# Changing a nanobody against an Arm DNA-binding domain

Target, an Arm DNA-binding domain-containing protein from Mucilaginibacter: MKTSQSFGVHFSIKKGREKEDGKTKVYASVTVNKEKVIIALPHFVNAESWDKGRGCVKVRLPEAKESNTYLEQVRFTITTY

Starting nanobody, numbered sequentially along the chain: QVQLQESGGGSVQPGGSLTLSCAASGYTFGIAAMGWFRQAPGKENEGVAAIAIILGFTTYADSVKGRFTISRDNAKDTVYLRMNSLKPEDTAIYYCASSNIYEGPNFEPKYWGQGTQVTVSS

Computed backbone of the complex, before any changes:
């Protein structure tokens, strides 16, 4: 079986880069056919609040709604690019 | 495997305006950032402006904020630097650069253009 194109958008944080308030920058990783681009977002989250497996702020937390809405807007923009 | 070609350099009087263009060719799907660096005689190379190609974020060196504007035309794989209110201190060779990583005006370039001269003098 042959895939004609692969495309993925994933969000991550970098461990050990936290500011004194525990906030760290979110990165978007975009993959197109094995090629990867990385975009630092103007968006900071609590590292302790990050769900690495889902690539978002843990959904139970009060800050999750605003942050995860922003990340989904970014995903939509990248996907429609 | 990305080629960058600058154009639009030249001489202007102080207070004048100039627009630089940088056309990218080759494998442009791997470009996350494009931007401009400059090198004046006797000075180190400095980042001037950068744009995140996919998302459109822009960043600028403090020395050019409010005077320079970076923009993109993704259909043409081209970025522009509109330079207004030019000063003699802006005199430099301006280089287009690109990277697969966008992290600000001082990104680490993977590919460079050949440079275009901008001269601001009375």
């Amino acid at each position: 079986m042959k895939t004609s194109q692969s495309f993925g958008v994933h969000f991550s944080i970098k461990k050990g880069r936290e500011k004194e308030d525990g906030k760290t920058k979110v990165y978007a990783s975009v993959t197109v056919n094995k090629e990867k681009v990385i975009i630092a977002l103007p968006h900071f989250v609590n590292a302790e609040s990050w769900d690495k497996g889902r690539g978002c702020v843990k959904v139970r937390l009060p800050e999750a709604k605003e942050s995860n809405t922003y990340l989904e807007q970014v995903r939509f923009t990248i996907t429609t690019y | 495997q990305v080629q960058l070609q600058e154009s639009g350099g030249g001489s202007v009087q102080p207070g004048g305006s100039l627009t630089l263009s940088c056309a990218a060719s080759g494998y442009t799907f791997g470009i996350a950032a494009m931007g401009w660096f400059r090198q004046a005689p006797g000075k180190e190379n400095e980042g001037v402006a950068a744009i995140a190609i996919i998302l459109g974020f822009t960043t600028y060196a403090d020395s050019v904020k409010g005077r320079f504007t970076i923009s993109r035309d993704n259909a043409k794989d081209t970025v522009y630097l509109r330079m207004n209110s030019l000063k003699p201190e802006d005199t430099a060779i301006y280089y287009c650069a690109s990277s697969n990583i966008y992290e600000g005006p001082n990104f680490e370039p993977k590919y460079w253009g050949q440079g275009t001269q901008v001269t601001v003098s009375s």

All structures here, and all gains or losses in binding, were computed and were not checked by experiment.

1. The changes T28M, G30R, A52S and P109A together were predicted to be beneficial. In CDR1, Gly30 had only grazed the target's Val37, whereas the long, positive Arg30 formed a salt bridge with the target's Glu35. The binder's Phe29 also came to rest on target Val32. Positions 28 and 109 made no lasting contact before or after, and Ser52, like the alanine, just brushed target Ile39. The salt bridge was a plausible source of the gain, though it was not tested alone. This variant became the current lead.

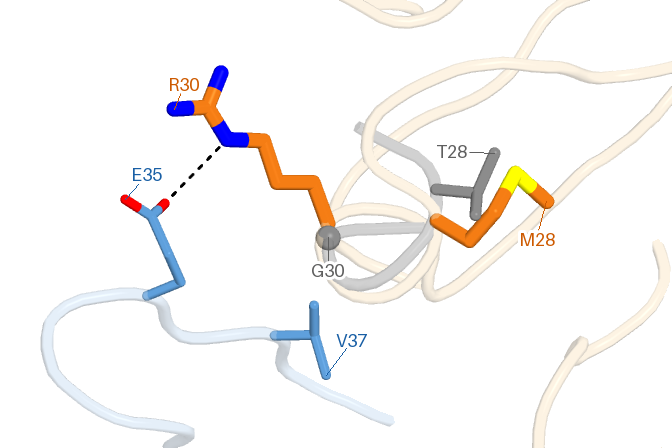
G30R and T28M near the target's Glu35 and Val37, with old side chains gray, new ones orange and target residues blue. These views use one predicted model apiece and draw its polar contacts as dashes; the text counts only contacts that most of the models share.

2. Adding A32Y and F57L gave a better predicted binder. Tyr32 in CDR1 kept the alanine's contact with target Val37 and added a hydrogen bond to Glu35. In CDR2, the smaller Leu57 stayed on target Pro42 but gave up Phe57's contact with Leu41. Nearby, the binder's Ile31 settled on Val37, Arg30 gained a backbone hydrogen bond to target Tyr81, and Asn100 bonded to the backbone of target Lys36, while Phe29 left Val32. Both changes were carried forward.

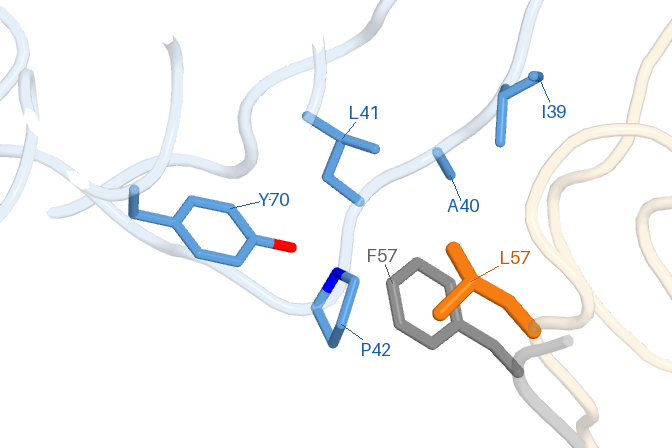
F57L beside the target's Ile39, Leu41 and Pro42.

3. The combination I31V, Y32F and L57W was predicted to be strongly deleterious. Val31 retained the isoleucine's contacts, but Phe32, lacking a hydroxyl, lost the bond to target Glu35. Trp57 reached target Leu41 as well as Pro42, yet the binder's Ile54 came off target Ile39 and Leu55 came off Val74. The bulky indole may have gained its contact at its neighbours' expense. The current lead stayed.

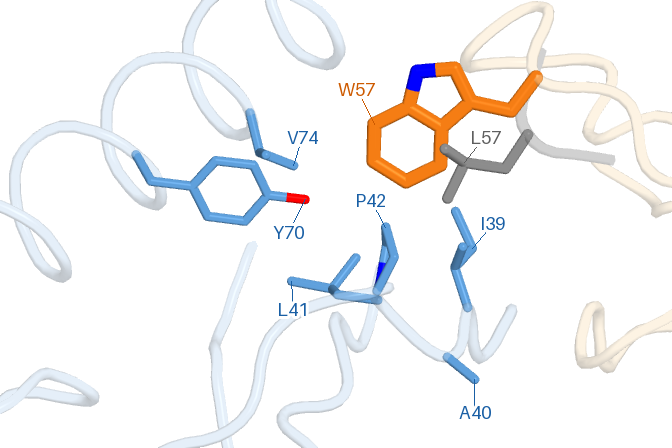
L57W with the target's Leu41, Pro42, Ile39 and Val74.

4. With M28D, I54F, L55W and E103M, the nanobody was a far poorer predicted binder, and it could not be placed reliably on the target. In the current lead, Ile54 and Leu55 covered a hydrophobic patch formed by target Val30, Ile39, Val74, Thr77, Ile78 and Tyr81, where aromatic rings may have been too large. Asp28 also put a negative charge where methionine had lain against target Glu35, and Met103 could not replace the glutamate's salt bridge to target Lys14.

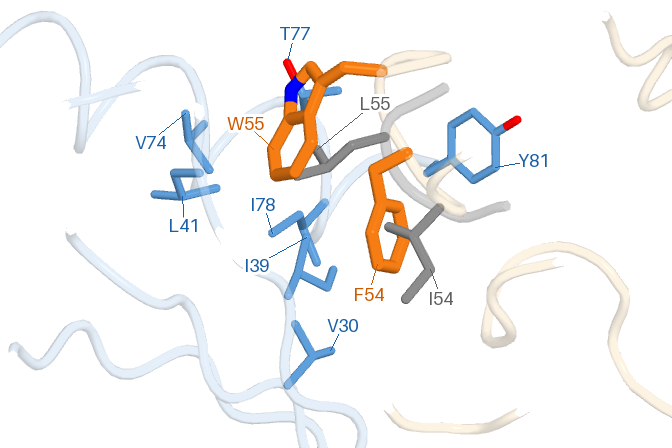
I54F and L55W at the target's Ile39, Val74, Ile78 and Tyr81.

5. Pairing Y27N with E103T was also predicted to be highly deleterious, and left the binding position uncertain. The binder's Tyr27 had no persistent contact to lose. Glu103 in CDR3, however, had paired with target Lys14, hydrogen-bonded to the target's own Tyr27, and lain against that ring and Ala40. A short, uncharged threonine seemed unlikely to do all this, making E103T the likelier cause.

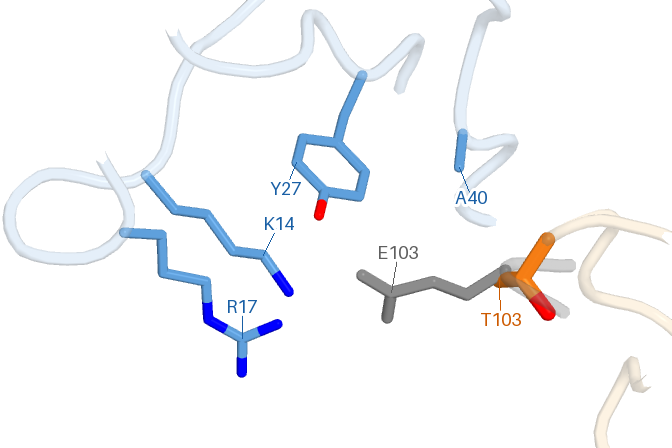
E103T among the target's Lys14, Arg17, Tyr27 and Ala40.

6. Y32R and S52M made a poorer predicted binder. Arg32 formed a salt bridge with target Glu35 but gave up the tyrosine's packing on Val37. Met52 pressed against target Ile39, which serine had hardly reached, while the binder's Ile54 lost that same partner. Despite some new packing elsewhere, the hydrogen bonds from Arg30 to Tyr81 and from Asn100 to Lys36 also disappeared. The new contacts apparently did not repay those they replaced.

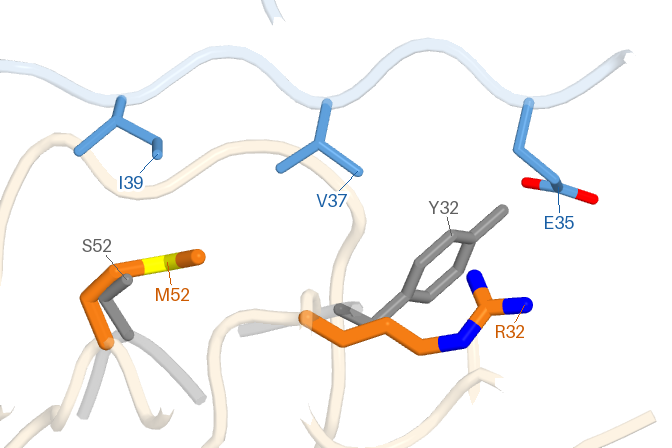
Y32R and S52M near the target's Glu35, Val37 and Ile39.

7. Three adjacent changes in CDR2, S52Y, I53T and I54A, were predicted to be very deleterious. Tyr52 lay against target Ile39, and Thr53 turned a glancing contact with target Tyr81 into a hydrogen bond. Ala54, though, reached only Tyr81, abandoning Val30, Ile39 and Ile78. The binder's Leu55 also left Ile39, and Ile101 left target Ile38. The additions probably could not compensate for so much lost hydrophobic packing.

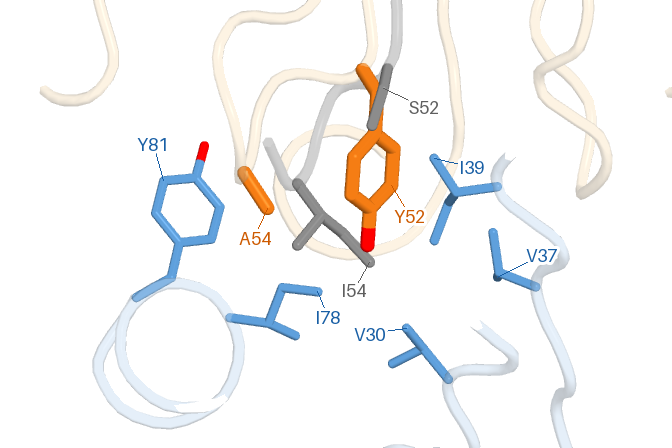
I54A and S52Y with the target's Val30, Ile39, Ile78 and Tyr81.

8. The variant carrying S52R, L55F, L57V and I101M was a much poorer predicted binder, with no dependable model of the complex. Arg52 introduced a charge near the nonpolar target Ile39, and Phe55 put a rigid ring where leucine had fitted between Ile39 and the helix bearing Val74 and Ile78. The binder side chains on target Pro42 and Ile38 changed shape too, so no single cause could be identified.

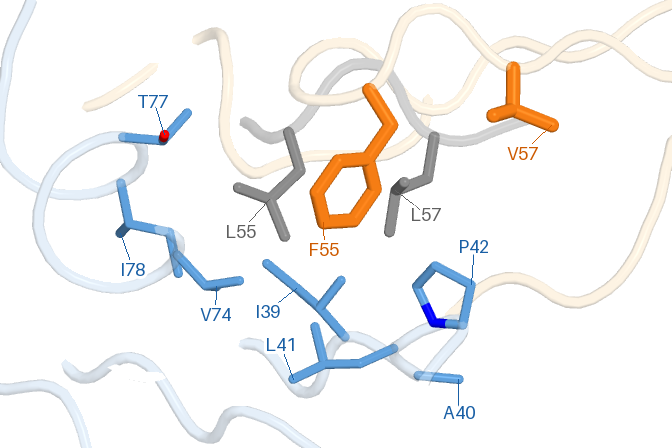
L55F and L57V near the target's Ile39, Pro42, Val74 and Ile78.

9. A large deleterious effect was predicted for M28D, I31S, I54L and N100T, and again no arrangement on the target was convincing. Asp28 risked repulsion from target Glu35, and Ser31 removed hydrophobic bulk from target Val32 and Val37. Leu54 moved the side chain's branch point, while Thr100 lacked the amide that had probably bonded to the backbone of target Lys36. Any of these could have contributed.

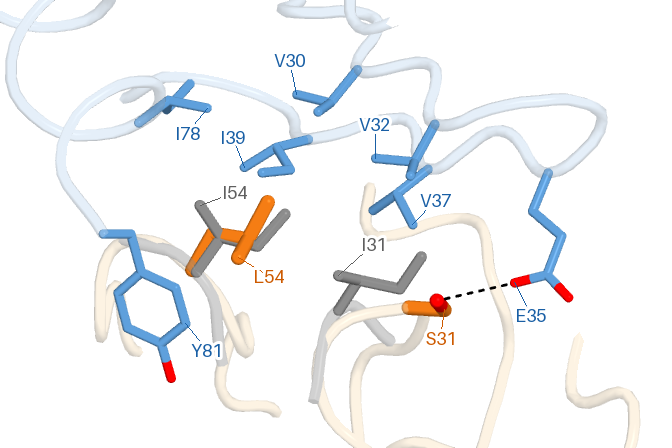
I54L and I31S with the target's Val32, Val37, Ile39 and Ile78.

10. R30K, L57I and I101M, all chemically conservative, yielded a far poorer predicted binder. Each kept its partner on the target: Lys30 bonded to Tyr81, Ile57 touched Pro42 and Met101 touched Ile38. The binder's Ile54 lost Ile39, and Asn100 gained Val37. These small differences did not explain the size of the drop.

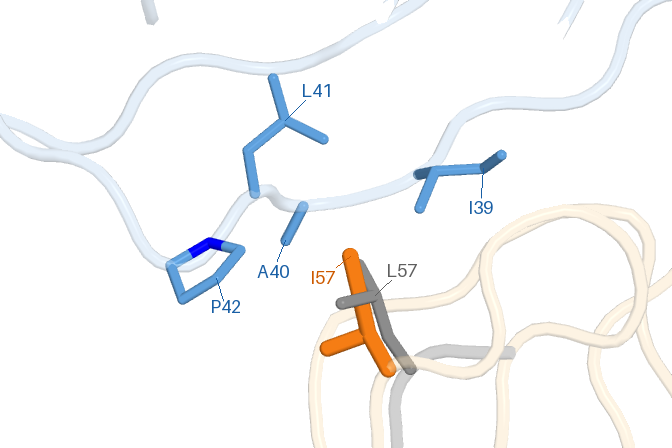
L57I beside the target's Leu41 and Pro42.

11. Together, R30N, I53F, L55V and L57G were predicted to be strongly deleterious, and the complex could not be modelled with confidence. Valine shortened the side chain that had spanned target Ile39 and the helix, and glycine removed the one covering target Pro42. CDR2 may thus have lost much of its grip, although the uncharged Asn30 and bulkier Phe53 could also have mattered.

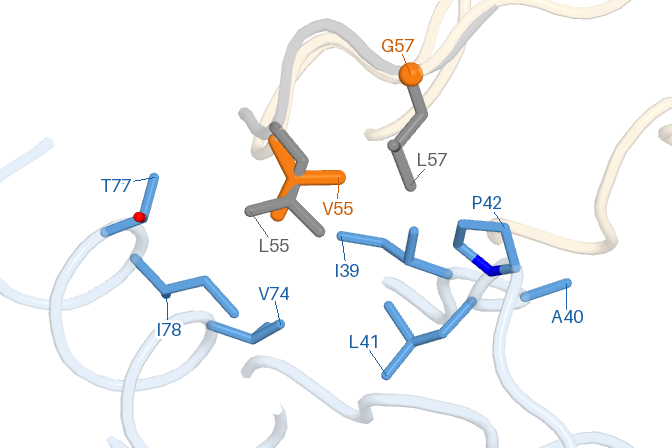
L55V and L57G, laid onto the earlier design's pose, with the target's Ile39, Pro42, Val74 and Ile78.

12. Y32F, L55R, N100Y and I101F produced a much poorer predicted binder with no settled placement. Arg55 brought a charge to the largely hydrophobic site that leucine had filled. Tyr100 and Phe101 added rings where CDR3 had run along the target strand at Ile38, possibly disturbing the backbone pairing there. Phe32 also lacked the hydroxyl that had reached target Glu35.

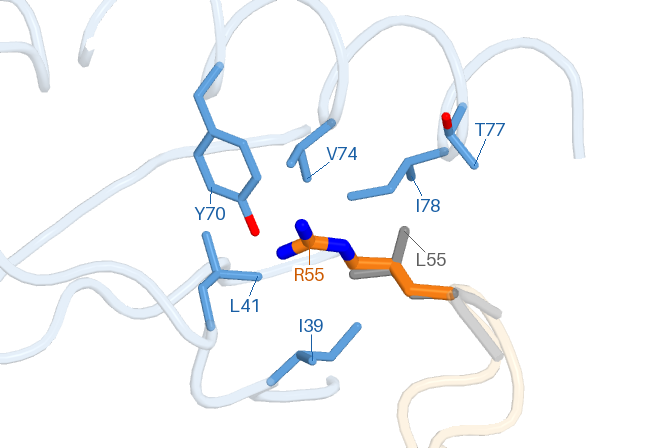
L55R, laid onto the earlier design's pose, among the target's Ile39, Val74, Thr77 and Ile78.

13. The pair Y32F and I54R was predicted to be severely deleterious, and gave no trustworthy complex. Ile54 had nestled among target Val30, Ile39, Ile78 and Tyr81. Burying arginine there without an acidic partner would be costly, though its effect could not be separated from the loss of Tyr32's hydroxyl.

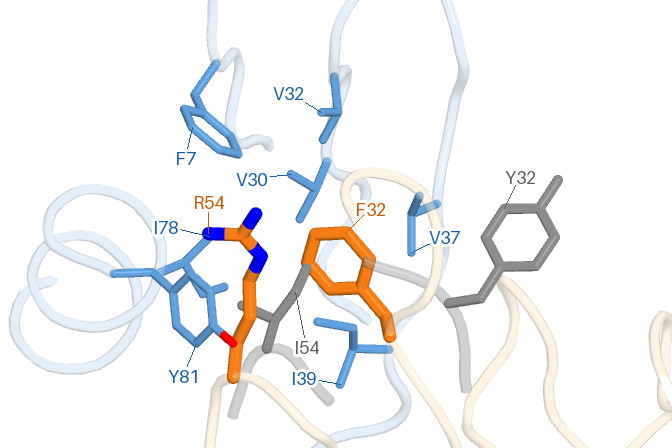
I54R and Y32F with the target's Val30, Val37, Ile39 and Ile78.

14. Combining Y32F with I54H likewise made a far poorer predicted binder whose position remained unresolved. Histidine is shorter than arginine and usually neutral, but its flat, polar ring was probably still a poor match for the same hydrophobic site. Because both variants included Y32F, position 54 could not take the blame with certainty.

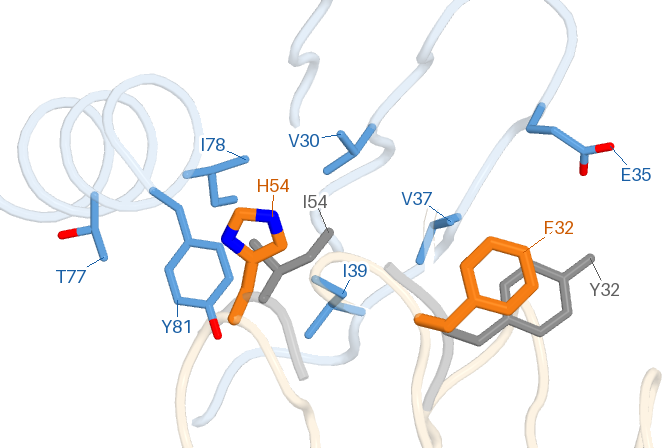
I54H and Y32F near the target's Glu35, Val37, Ile39 and Ile78.

15. The CDR1 changes Y27N, I31R and Y32S were predicted to be beneficial. Asn27 hydrogen-bonded to target Glu35, where the tyrosine had held no stable contact. Ser32 lost its predecessor's bond to Glu35 but stayed against Val37, and Arg31 gave up the isoleucine's packing on target Val32 and Val37. The binder's Phe29 now covered Val32, Glu35 and Val37, while Arg30 left Tyr81 and paired with Glu35. The loop appeared to have redistributed its work, so Tyr32's hydroxyl was dispensable in this setting. The presence of Y27N here also strengthened the suspicion of E103T in variant 5. This became the current lead.

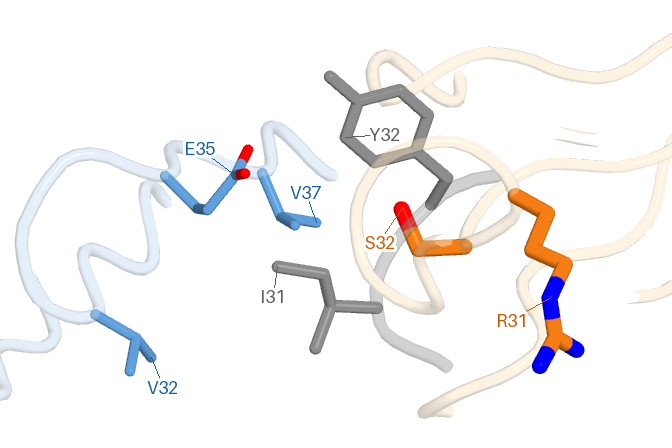
Y32S and I31R with the target's Val32, Glu35 and Val37.

16. R30N, I54P and I101P were predicted to be highly deleterious, and the nanobody shifted on the target. Asn30 lost the salt bridge to target Glu35, and Asn27's bond there went too. Pro54 kept target Ile78 and Tyr81 but lost Ile39. Pro101 still touched target Ile38, yet the neighbouring Asn100 lost its backbone bond to that residue, perhaps because proline constrained the loop. Glu103 also lost a salt bridge, which in the current lead had been to target Arg17.

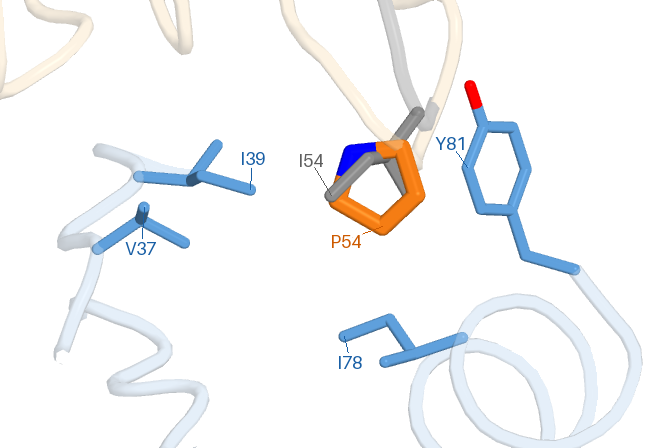
I54P among the target's Ile39, Ile78 and Tyr81.

Variant 15 was the best design overall and a far better predicted binder than the start, with a confidently modelled interface. It carried Y27N, T28M, G30R, I31R, A32S, A52S, F57L and P109A.

Final sequence: QVQLQESGGGSVQPGGSLTLSCAASGNMFRRSAMGWFRQAPGKENEGVAAISIILGLTTYADSVKGRFTISRDNAKDTVYLRMNSLKPEDTAIYYCASSNIYEGPNFEAKYWGQGTQVTVSS

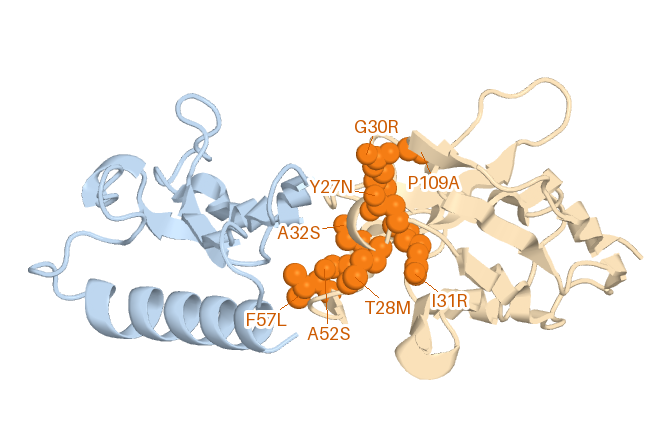
The whole final complex, with the target pale blue, the binder pale orange and side chains differing from the start as orange spheres.

For this target, the predictions favored medium-sized aliphatic side chains in CDR2: Ile54 and Leu55 on the patch around target Ile39, Val74, Ile78 and Tyr81, and Leu57 on Leu41 and Pro42. They favored a CDR3 whose Asn100 and Tyr102 paired backbone to backbone with target Ile38 and Ala40, with Ile101 packed on Ile38 and an acidic Glu103 facing target Tyr27 and the basic Lys14 or Arg17. CDR1 allowed more freedom, and did best with Asn27 and Arg30 engaging target Glu35 while Phe29 covered Val32 and Val37.

Every variant that altered binder position 54, 55, 100, 101 or 103 fared much worse, although none of those changes was tested alone. The predictions therefore argued against aromatic, charged or shortened side chains at 54 and 55, against proline in the paired stretch of CDR3, and against removing the charge at 103. They also disfavored added bulk at 52 or 57, where new contacts came with lost packing on target Ile39.